# Shaping a minibinder against a CinA C-terminal domain

The target is a CinA C-terminal domain-containing protein from Nocardioidaceae: MGNSVVVPHRDPTKHVNEIAELANQHGFRVGAAESLTGGAVSSALARGEGAADWYHGSVVSYSPTVKYDLLGVTPGPLVTERCAVEMVTGAAKVLEVDAAVSTTGAGGPGPEEDKPAGTVHVALYVRGEITTHELHLDGDPGEVVEGATEKSLGLLLQAMRVAVPAADE

We start from this 66-residue minibinder: SSDEELLAALRLIASKLGFKDYDKIKSIEDFFAIMYKHRDEVKAVVFDKKGNIIVFIKGKKYIYKR

Backbone model:
């Protein structure tokens, strides 16, 4: 494809600003574990307002051995819900955070582990609760990474909101 | 500023690793793009809660402590 058309990319900034507000207000420590997104989630969090106070860092893995050795992922398929859960659980421990997000998936252009390009597993760990999401994103590998970054941070924000008391609670 | 200190640290890390494009790091995103470009050597990057930046590379690790 020789096409150079610039497509507006997804921007996680609004999500990160709101994550920062919640973290300041409710004392969250925030972290991430990345695979396919390659540092994009970490970069977005690190740019957040007051990040030095609430962002405890990330593990960005480029090889399966780091997932096994540092994050405690059990060997086996990596484009899976289980891998995302094990990644986020490991990240919460090693980074000592109570809010974390993980991303693992098939960034493309071809399939990975028989999953179509754009298949992304996201896991959220927030104050003892784990939730998972499976995304099916369109576009080239860069667009998949951008979409996964924006979506995973939106999901982290929502999980943090659920974890804090409403006024009636 | 803490942003300038972080960028200087990221450039220093890339330089110490021998990556010739370290001078092109003007953002955290640039740093991760360079690490990904060299993923045949770089196995992981960890930012930890103490502000350390740890790069795992072919059975070694490089630690920048703040």
């Amino acid at each position: 494809m020789g096409n150079s058309v610039v497509v507006p990319h997804r921007d996680p900034t609004k999500h990160v600003n709101e994550i920062a507000e919640l973290a300041n207000q409710h004392g969250f420590r925030v972290g991430a574990a990345e695979s396919l997104t390659g540092g994009a989630v970490s970069s977005a969090l690190a740019r957040g307002e007051g990040a030095a106070d609430w962002y405890h860092g990330s593990v960005v893995s480029y090889s399966p051995t780091v997932k096994y050795d540092l994050l405690g992922v059990t060997p086996g398929p990596l484009v899976t819900e289980r891998c995302a859960v094990e990644m986020v659980t490991g990240a919460a421990k090693v980074l000592e955070v109570d809010a974390a997000v993980s991303t693992t998936g098939a960034g493309g252009p071809g399939p990975e582990e028989d999953k179509p390009a754009g298949t992304v597993h996201v896991a959220l760990y927030v104050r003892g609760e784990i939730t998972t999401h499976e995304l099916h994103l369109d576009g080239d590998p860069g667009e998949v990474v951008e979409g996964a970054t924006e979506k995973s941070l939106g999901l982290l924000l929502q999980a943090m909101r659920v974890a804090v008391p409403a006024a009636d609670e | 500023s803490s942003d300038e200190e972080l960028l200087a640290a990221l450039r220093l890390i890339a330089s110490k690793l021998g990556f010739k494009d370290y001078d092109k790091i003007k953002s955290i995103e640039d740093f991760f793009a360079i690490m990904y470009k060299h993923r045949d050597e770089v196995k992981a990057v960890v930012f930890d809660k103490k502000g350390n930046i740890i790069v795992f590379i072919k059975g070694k690790k490089y630690i920048y402590k703040r």

At the site, binder strand 1 pairs with the target's backbone between His56 and Tyr62, while binder helix 2 lies against the target's Gly39, Ser42, Ser43 and Arg47. Every structure and outcome here comes from computer modelling, with nothing measured. Each round tests swaps in the binder against the incumbent, the best design so far.

## Round 1

We try p.Lys43Gln, and it comes out ahead in the prediction, becoming the incumbent. In strand 1, lysine touches target Ser63 and makes a backbone hydrogen bond with target Tyr62. Glutamine keeps these and adds a backbone bond to Ser63, which suggests better strand pairing.

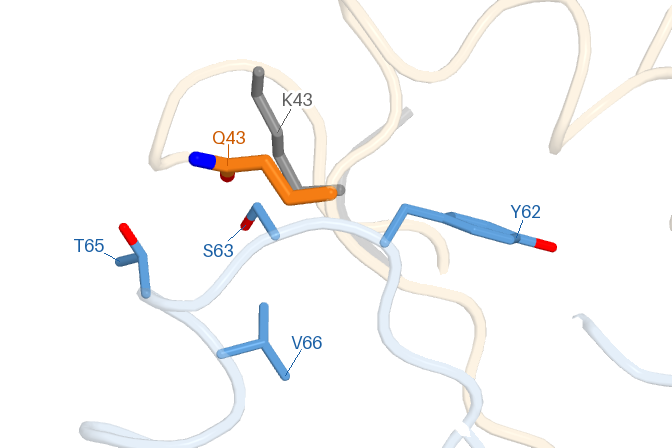
p.Lys43Gln beside target Tyr62, Ser63, Thr65 and Val66, with the old side chain gray, the new orange and the target blue. Only one of the repeated predictions is pictured each time, with dashes for its possible hydrogen bonds; the text follows the consensus of the predictions, so the two can differ.

## Round 2

Together, p.Ile28Leu, p.Phe32Leu, p.Ala44Pro and p.Phe56Asp come out far behind. The model cannot place this binder reliably. Previously, Ile28 met target Ser43, Phe32 covered target Gly38, Gly39, Ser42 and Val60, and Ala44 touched target Val66. Proline may disrupt strand 1, but no swap is isolated.

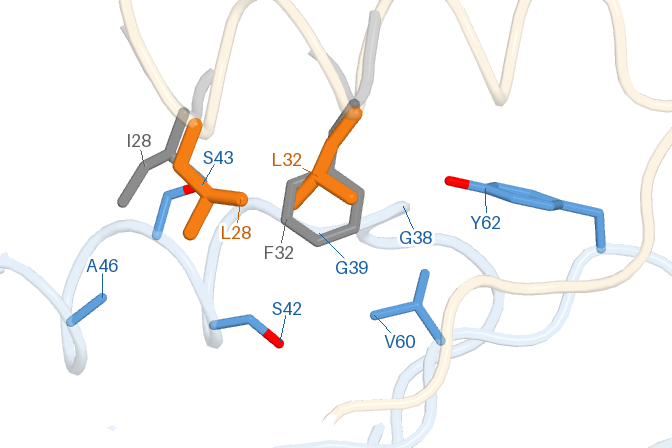
p.Phe32Leu and p.Ile28Leu, overlaid on the earlier pose, near target Gly39, Ser43 and Val60.

## Round 3

With p.Ser2Leu, p.Tyr36Glu, p.Ala44Gly and p.Ile54Thr, the design comes out ahead and takes over. Positions 2 and 54 make no lasting target contact. Glu36 touches target Tyr62 as tyrosine did, while Gly44 only grazes target Val66, where alanine rested. Binder Arg39 gains a hydrogen bond to Tyr62's backbone, which may help, though the credit stays with the group.

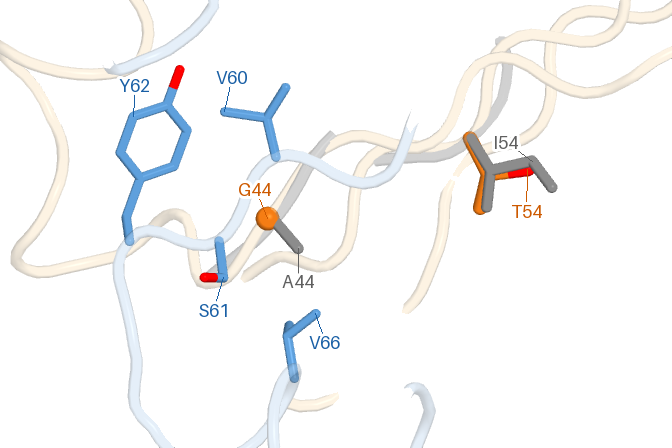
p.Ala44Gly and p.Ile54Thr, with target Val60, Ser61, Tyr62 and Val66.

## Round 4

Next, p.Phe32Pro, p.Met35Ile, p.Val46Ser and p.Phe47Leu fall far behind in the prediction, with no dependable pose. The original residues met the target's glycine patch, Tyr62, Val59 and Ser58, respectively. Proline could break helix 2, and serine offers less nonpolar surface than valine.

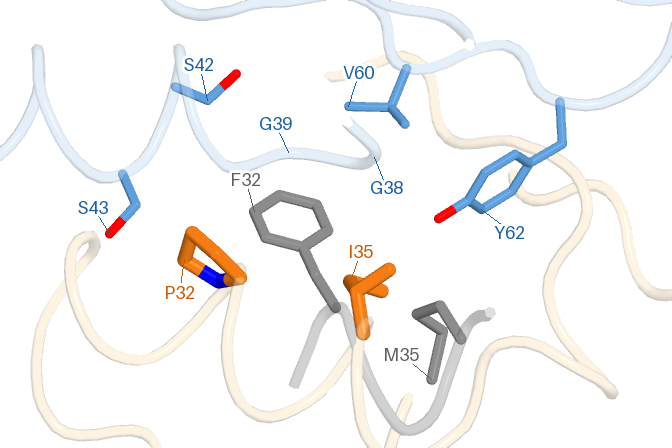
p.Phe32Pro and p.Met35Ile near target Gly38, Gly39, Val60 and Tyr62.

## Round 5

The pair p.Asp23Lys and p.Phe47Val comes out far behind. Loop position 23 stays off the target. In strand 1, Val47 keeps phenylalanine's backbone bond to target Ser58 and even touches target Gly57. The contacts do not explain the drop, though the lost ring is a suspect.

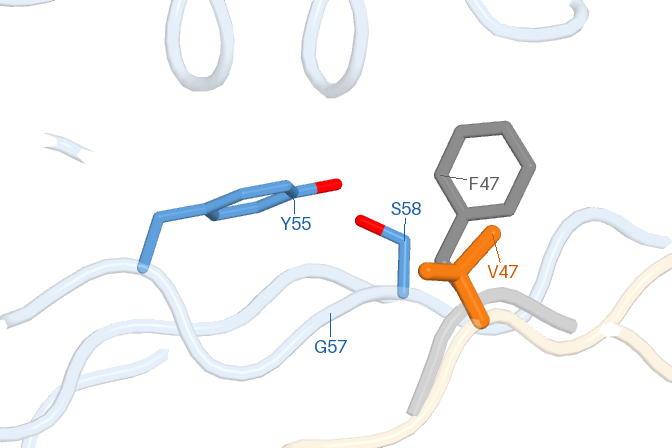
p.Phe47Val beside target Tyr55, Gly57 and Ser58.

## Round 6

Combining p.Phe32His, p.Gln43Met, p.Val45Leu and p.Lys49Leu puts the design far behind. Of phenylalanine's target partners, the more polar His32 keeps only Gly39. Leu49 loses lysine's salt bridge to target Glu96 and backbone bond to target His56. Met43 and Leu45 keep their strand pairing and add contacts, so the other swaps look more suspect.

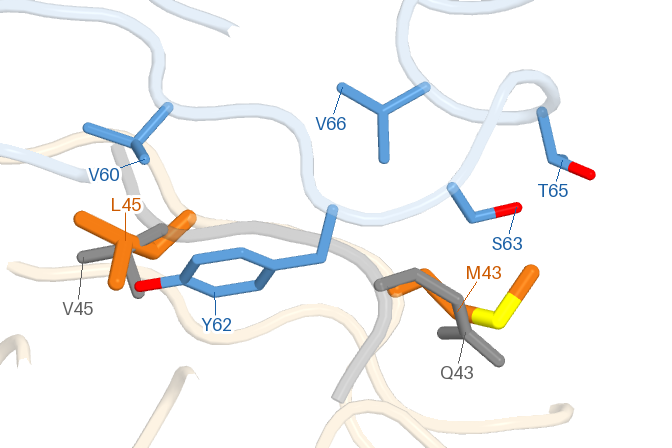
p.Gln43Met and p.Val45Leu near target Val60, Tyr62, Ser63 and Thr65.

## Round 7

The swaps p.Asp3Glu, p.Leu6Tyr and p.Phe56Tyr come out far ahead in the prediction and are all carried forward. Helix 1, previously without lasting contact, now joins the interface. The longer Glu3 forms a salt bridge with target Arg47, Tyr6 meets target Ala46 and Tyr55, and the existing Leu2 settles against target Ala51, Ala52 and Tyr55. Tyr56 touches target Leu70 just as phenylalanine did, so the newly engaged helix is the likelier explanation.

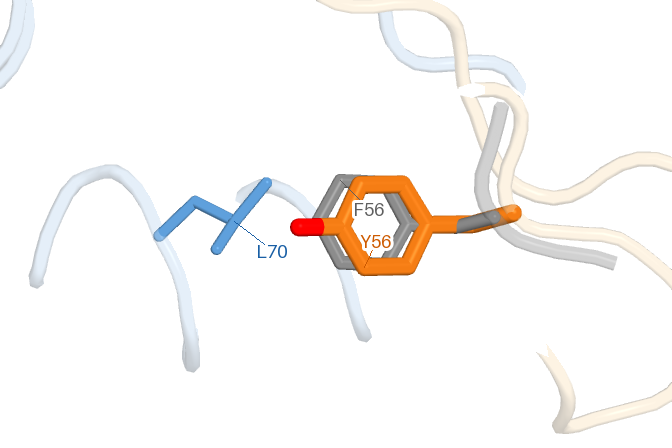
p.Phe56Tyr beside target Leu70.

## Round 8

Now p.Leu2Thr and p.Glu3Lys come out far behind. Both helix 1 positions let go of the target. Threonine is smaller and more polar than the leucine that covered the target's alanines, and lysine brings a positive charge where glutamate paired with target Arg47. Either could account for the loss.

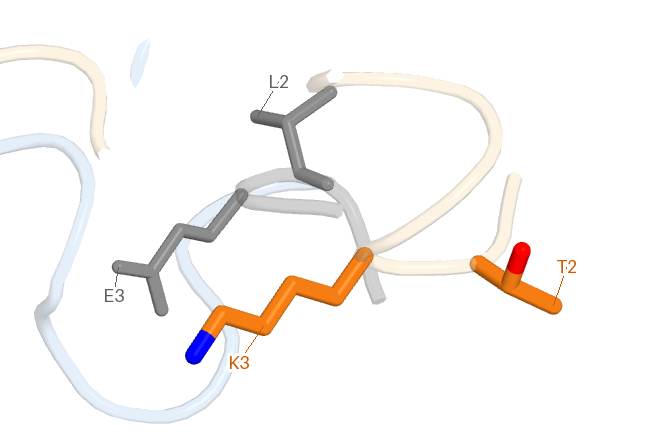
p.Leu2Thr and p.Glu3Lys, with the old binder overlaid on the new pose and no target residue near enough to draw.

## Round 9

For p.Val42Pro, p.Gln43Glu, p.Val46Thr and p.Lys49Met, the prediction lands far behind the incumbent. The first three keep their predecessors' target contacts. Uncharged Met49 holds the backbone bond to target His56 but gives up the salt bridge with target Glu96. Binder Ile28 and Glu29 also leave target Ser43, so the cost may be spread around.

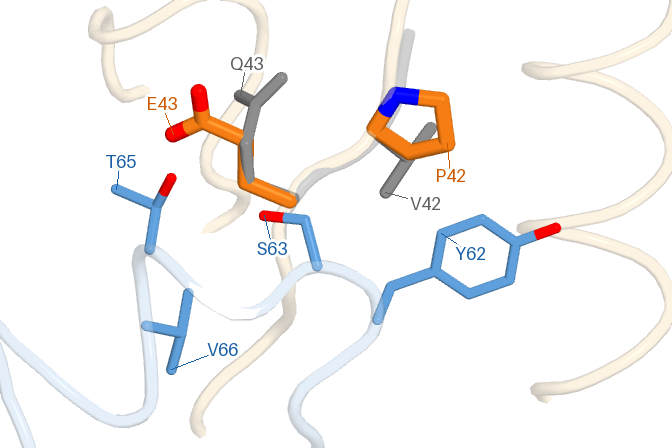
p.Gln43Glu and p.Val42Pro near target Tyr62, Ser63, Thr65 and Val66.

## Round 10

Alone, p.Val42Ala comes out about level, and the incumbent stays. This loop position still touches target Tyr62 with the smaller side chain. Binder Arg39 loses its contact and hydrogen bond with that tyrosine, which suggests they are dispensable here.

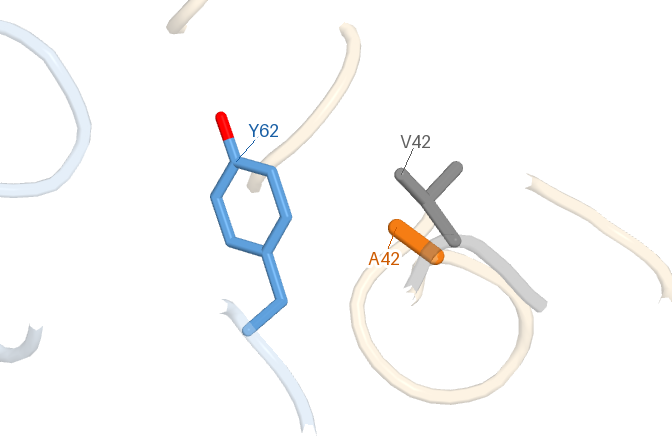
p.Val42Ala beside target Tyr62.

## Round 11

Pairing p.Tyr6Arg with p.Val42Phe leaves the design far behind. Arg6 keeps target Tyr55 but loses target Ala46, and the bulkier Phe42 only brushes target Tyr62, which valine leaned on. A charge may suit the helix 1 patch poorly, or the ring may not fit the loop.

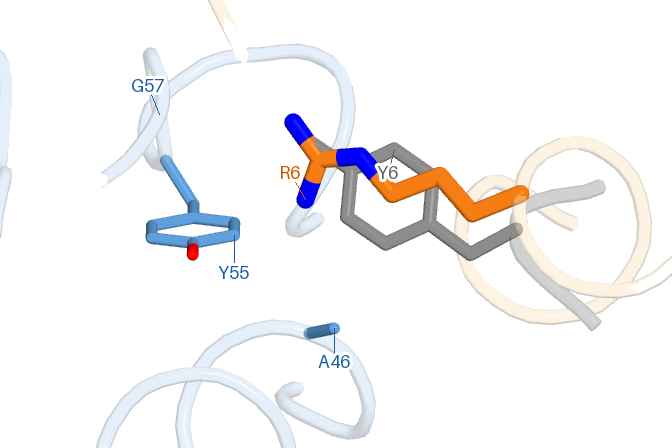
p.Tyr6Arg near target Ala46, Tyr55 and Gly57.

## Round 12

The set p.Phe32Val, p.Glu36Ala and p.Gln43Ile comes out far behind. Val32 loses target Gly39, although both it and Ala36 lie against target Tyr62. Ile43 no longer makes glutamine's backbone bonds to target Tyr62 and Ser63. A frayed strand end and a missing ring are both plausible causes.

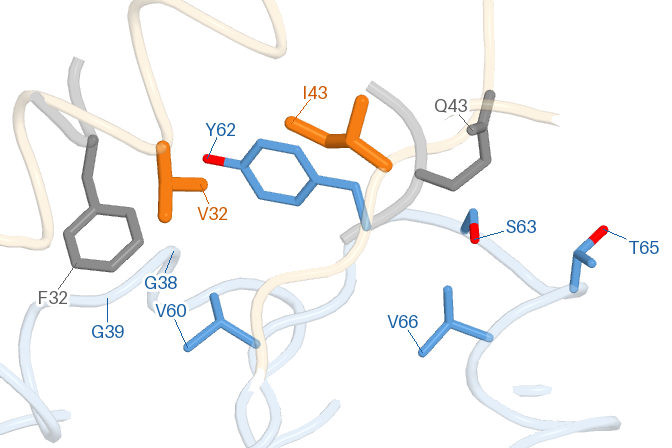
p.Gln43Ile and p.Phe32Val near target Gly38, Gly39, Val60, Tyr62 and Ser63.

## Round 13

With p.Asp21Glu and p.Ile28His, the prediction drops far behind. Loop position 21 stays clear of the target, and His28 touches target Ser43 as isoleucine did. The contacts leave this unexplained, though a polar ring might sit poorly in helix 2.

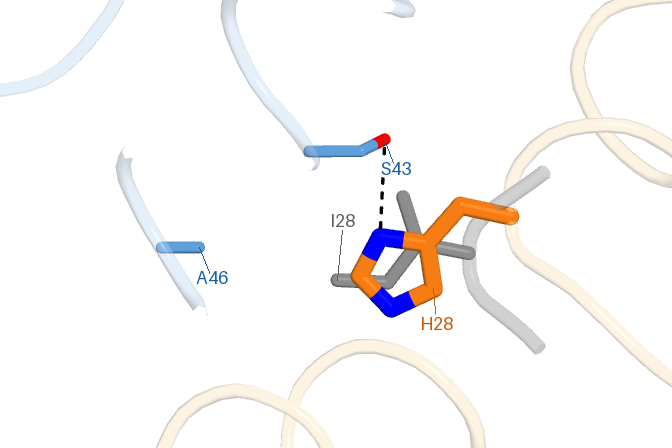
p.Ile28His beside target Ser43 and Ala46.

## Round 14

Here p.Glu36Met and p.Phe47Leu come out behind. Met36 rests on target Tyr62, which glutamate only grazed, while binder Arg39 loses its hydrogen bond there. Leu47 keeps the backbone bond to target Ser58 but loses target Gly57, perhaps because leucine lacks phenylalanine's flat face.

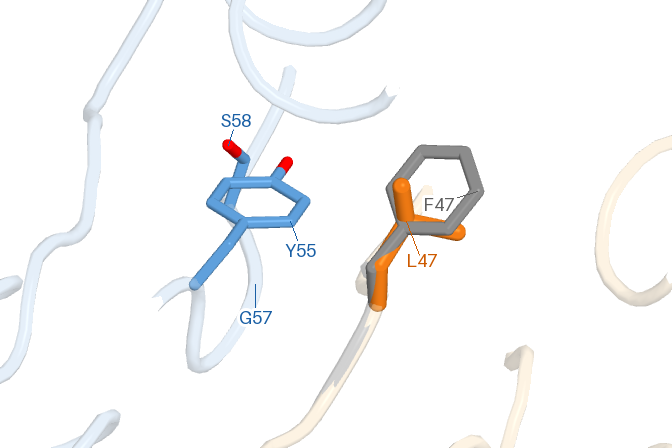
p.Phe47Leu near target Tyr55, Gly57 and Ser58.

## Round 15

The pair p.Asp21Glu and p.Ile57Phe comes out ahead in the prediction, giving us a new incumbent. Neither the loop residue nor the strand 2 residue holds a target contact, before or after. Any benefit is presumably indirect, perhaps through the binder's own packing, and we cannot assign it to either swap.

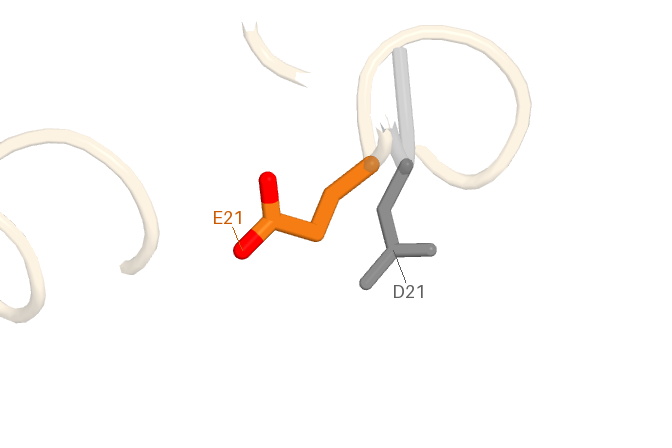
p.Asp21Glu, with no target residue near enough to draw.

## Round 16

By itself, p.Phe47Val comes out far behind. Phenylalanine lies against target Tyr55 and Gly57. Valine keeps Gly57 and the backbone bond to target Ser58, but falls short of Tyr55. Because this swap is isolated, we can infer that the side chain matters beyond strand pairing, and it may explain round 5 too.

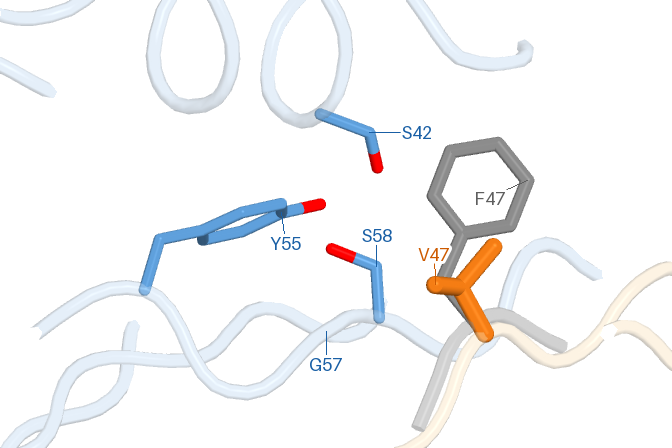
p.Phe47Val near target Ser42, Tyr55, Gly57 and Ser58.

## Round 17

Together, p.Arg39Glu and p.Gln43Arg finish roughly even with the incumbent, which stays. Glu39 still touches target Tyr62 but loses arginine's hydrogen bond. Arg43 preserves the backbone bonds to target Tyr62 and Ser63. Unless the swaps offset each other, this pairing seems to matter more than charge at position 43.

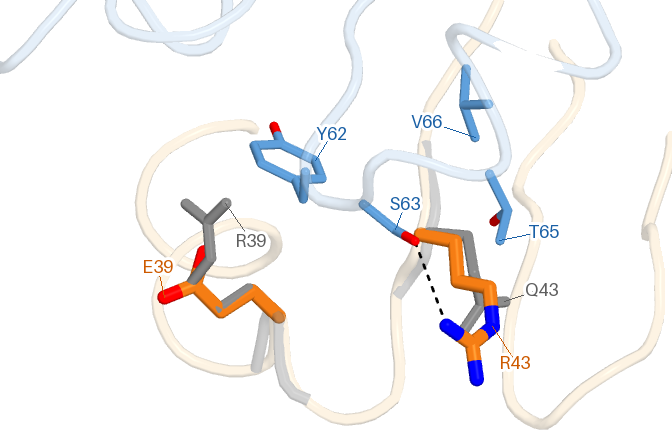
p.Gln43Arg and p.Arg39Glu near target Tyr62, Ser63, Thr65 and Val66.

## Round 18

The prediction puts p.Leu2Val with p.Ile28Phe behind. The shorter Val2 keeps target Ala51 and Ala52 but loses target Tyr55. Phe28 adds target Ala46 to its Ser43 contact, yet binder Phe47 comes away from target Tyr55 and Gly57. Thinner coverage of that tyrosine may be the cost.

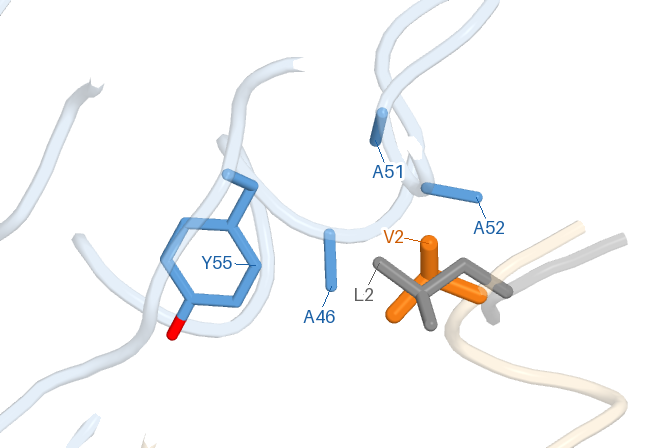
p.Leu2Val near target Ala46, Ala51, Ala52 and Tyr55.

## Round 19

On its own, p.Phe47Trp comes out behind. Tryptophan retains phenylalanine's contacts with target Tyr55 and Gly57 and the backbone bond to target Ser58, so lost contacts are no explanation. Since smaller residues also trail, the space may simply suit phenylalanine's size and shape.

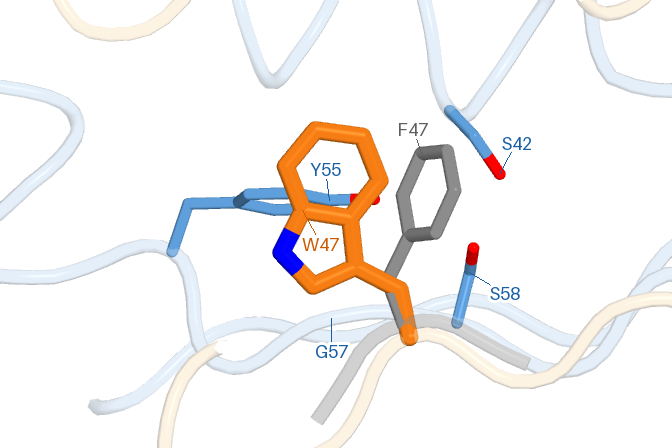
p.Phe47Trp near target Ser42, Tyr55, Gly57 and Ser58.

## What this target wants

The best design overall comes from round 15 and carries the swaps of rounds 1, 3, 7 and 15. It has a confidently modelled interface and comes out far ahead of the start in the prediction: SLEEEYLAALRLIASKLGFKEYDKIKSIEDFFAIMEKHRDEVQGVVFDKKGNITVYFKGKKYIYKR

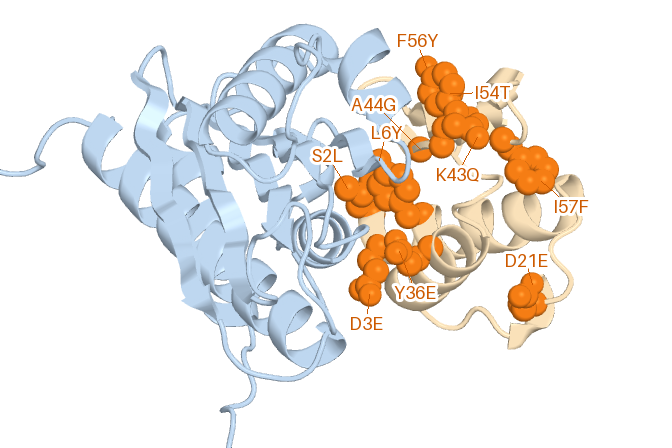
The whole final complex, target pale blue and binder pale orange, with side chains that differ from the start as orange spheres.

The predictions favor a binder that pairs backbone to backbone with the target: Gln43 with target Tyr62 and Ser63, Val45 with target Val60, Phe47 with target Ser58, and Lys49 with target His56. The clearest side-chain preference is phenylalanine at binder position 47, against target Tyr55 and Gly57. Glutamine beats lysine at 43, where arginine also appears tolerated.

Grouped swaps support the rest less firmly. The favored designs place Phe32's flat ring over the target's glycines and Val60, Leu2's nonpolar chain across target Ala51, Ala52 and Tyr55, and Ile28 against target Ser43. They keep Val46 on target Val59 and tyrosine at binder position 6, although that tyrosine's contacts do not persist. They also match charges, with Glu3 and Glu29 facing target Arg47 and Lys49 facing target Glu96.

The binder loop beside target Tyr62 looks more forgiving, accepting alanine at 42. Above all, the predictions argue against shrinking or enlarging Phe47, and more tentatively against replacing Phe32, shortening Leu2, breaking the salt bridges, or putting proline into helix 2 or the pairing strand.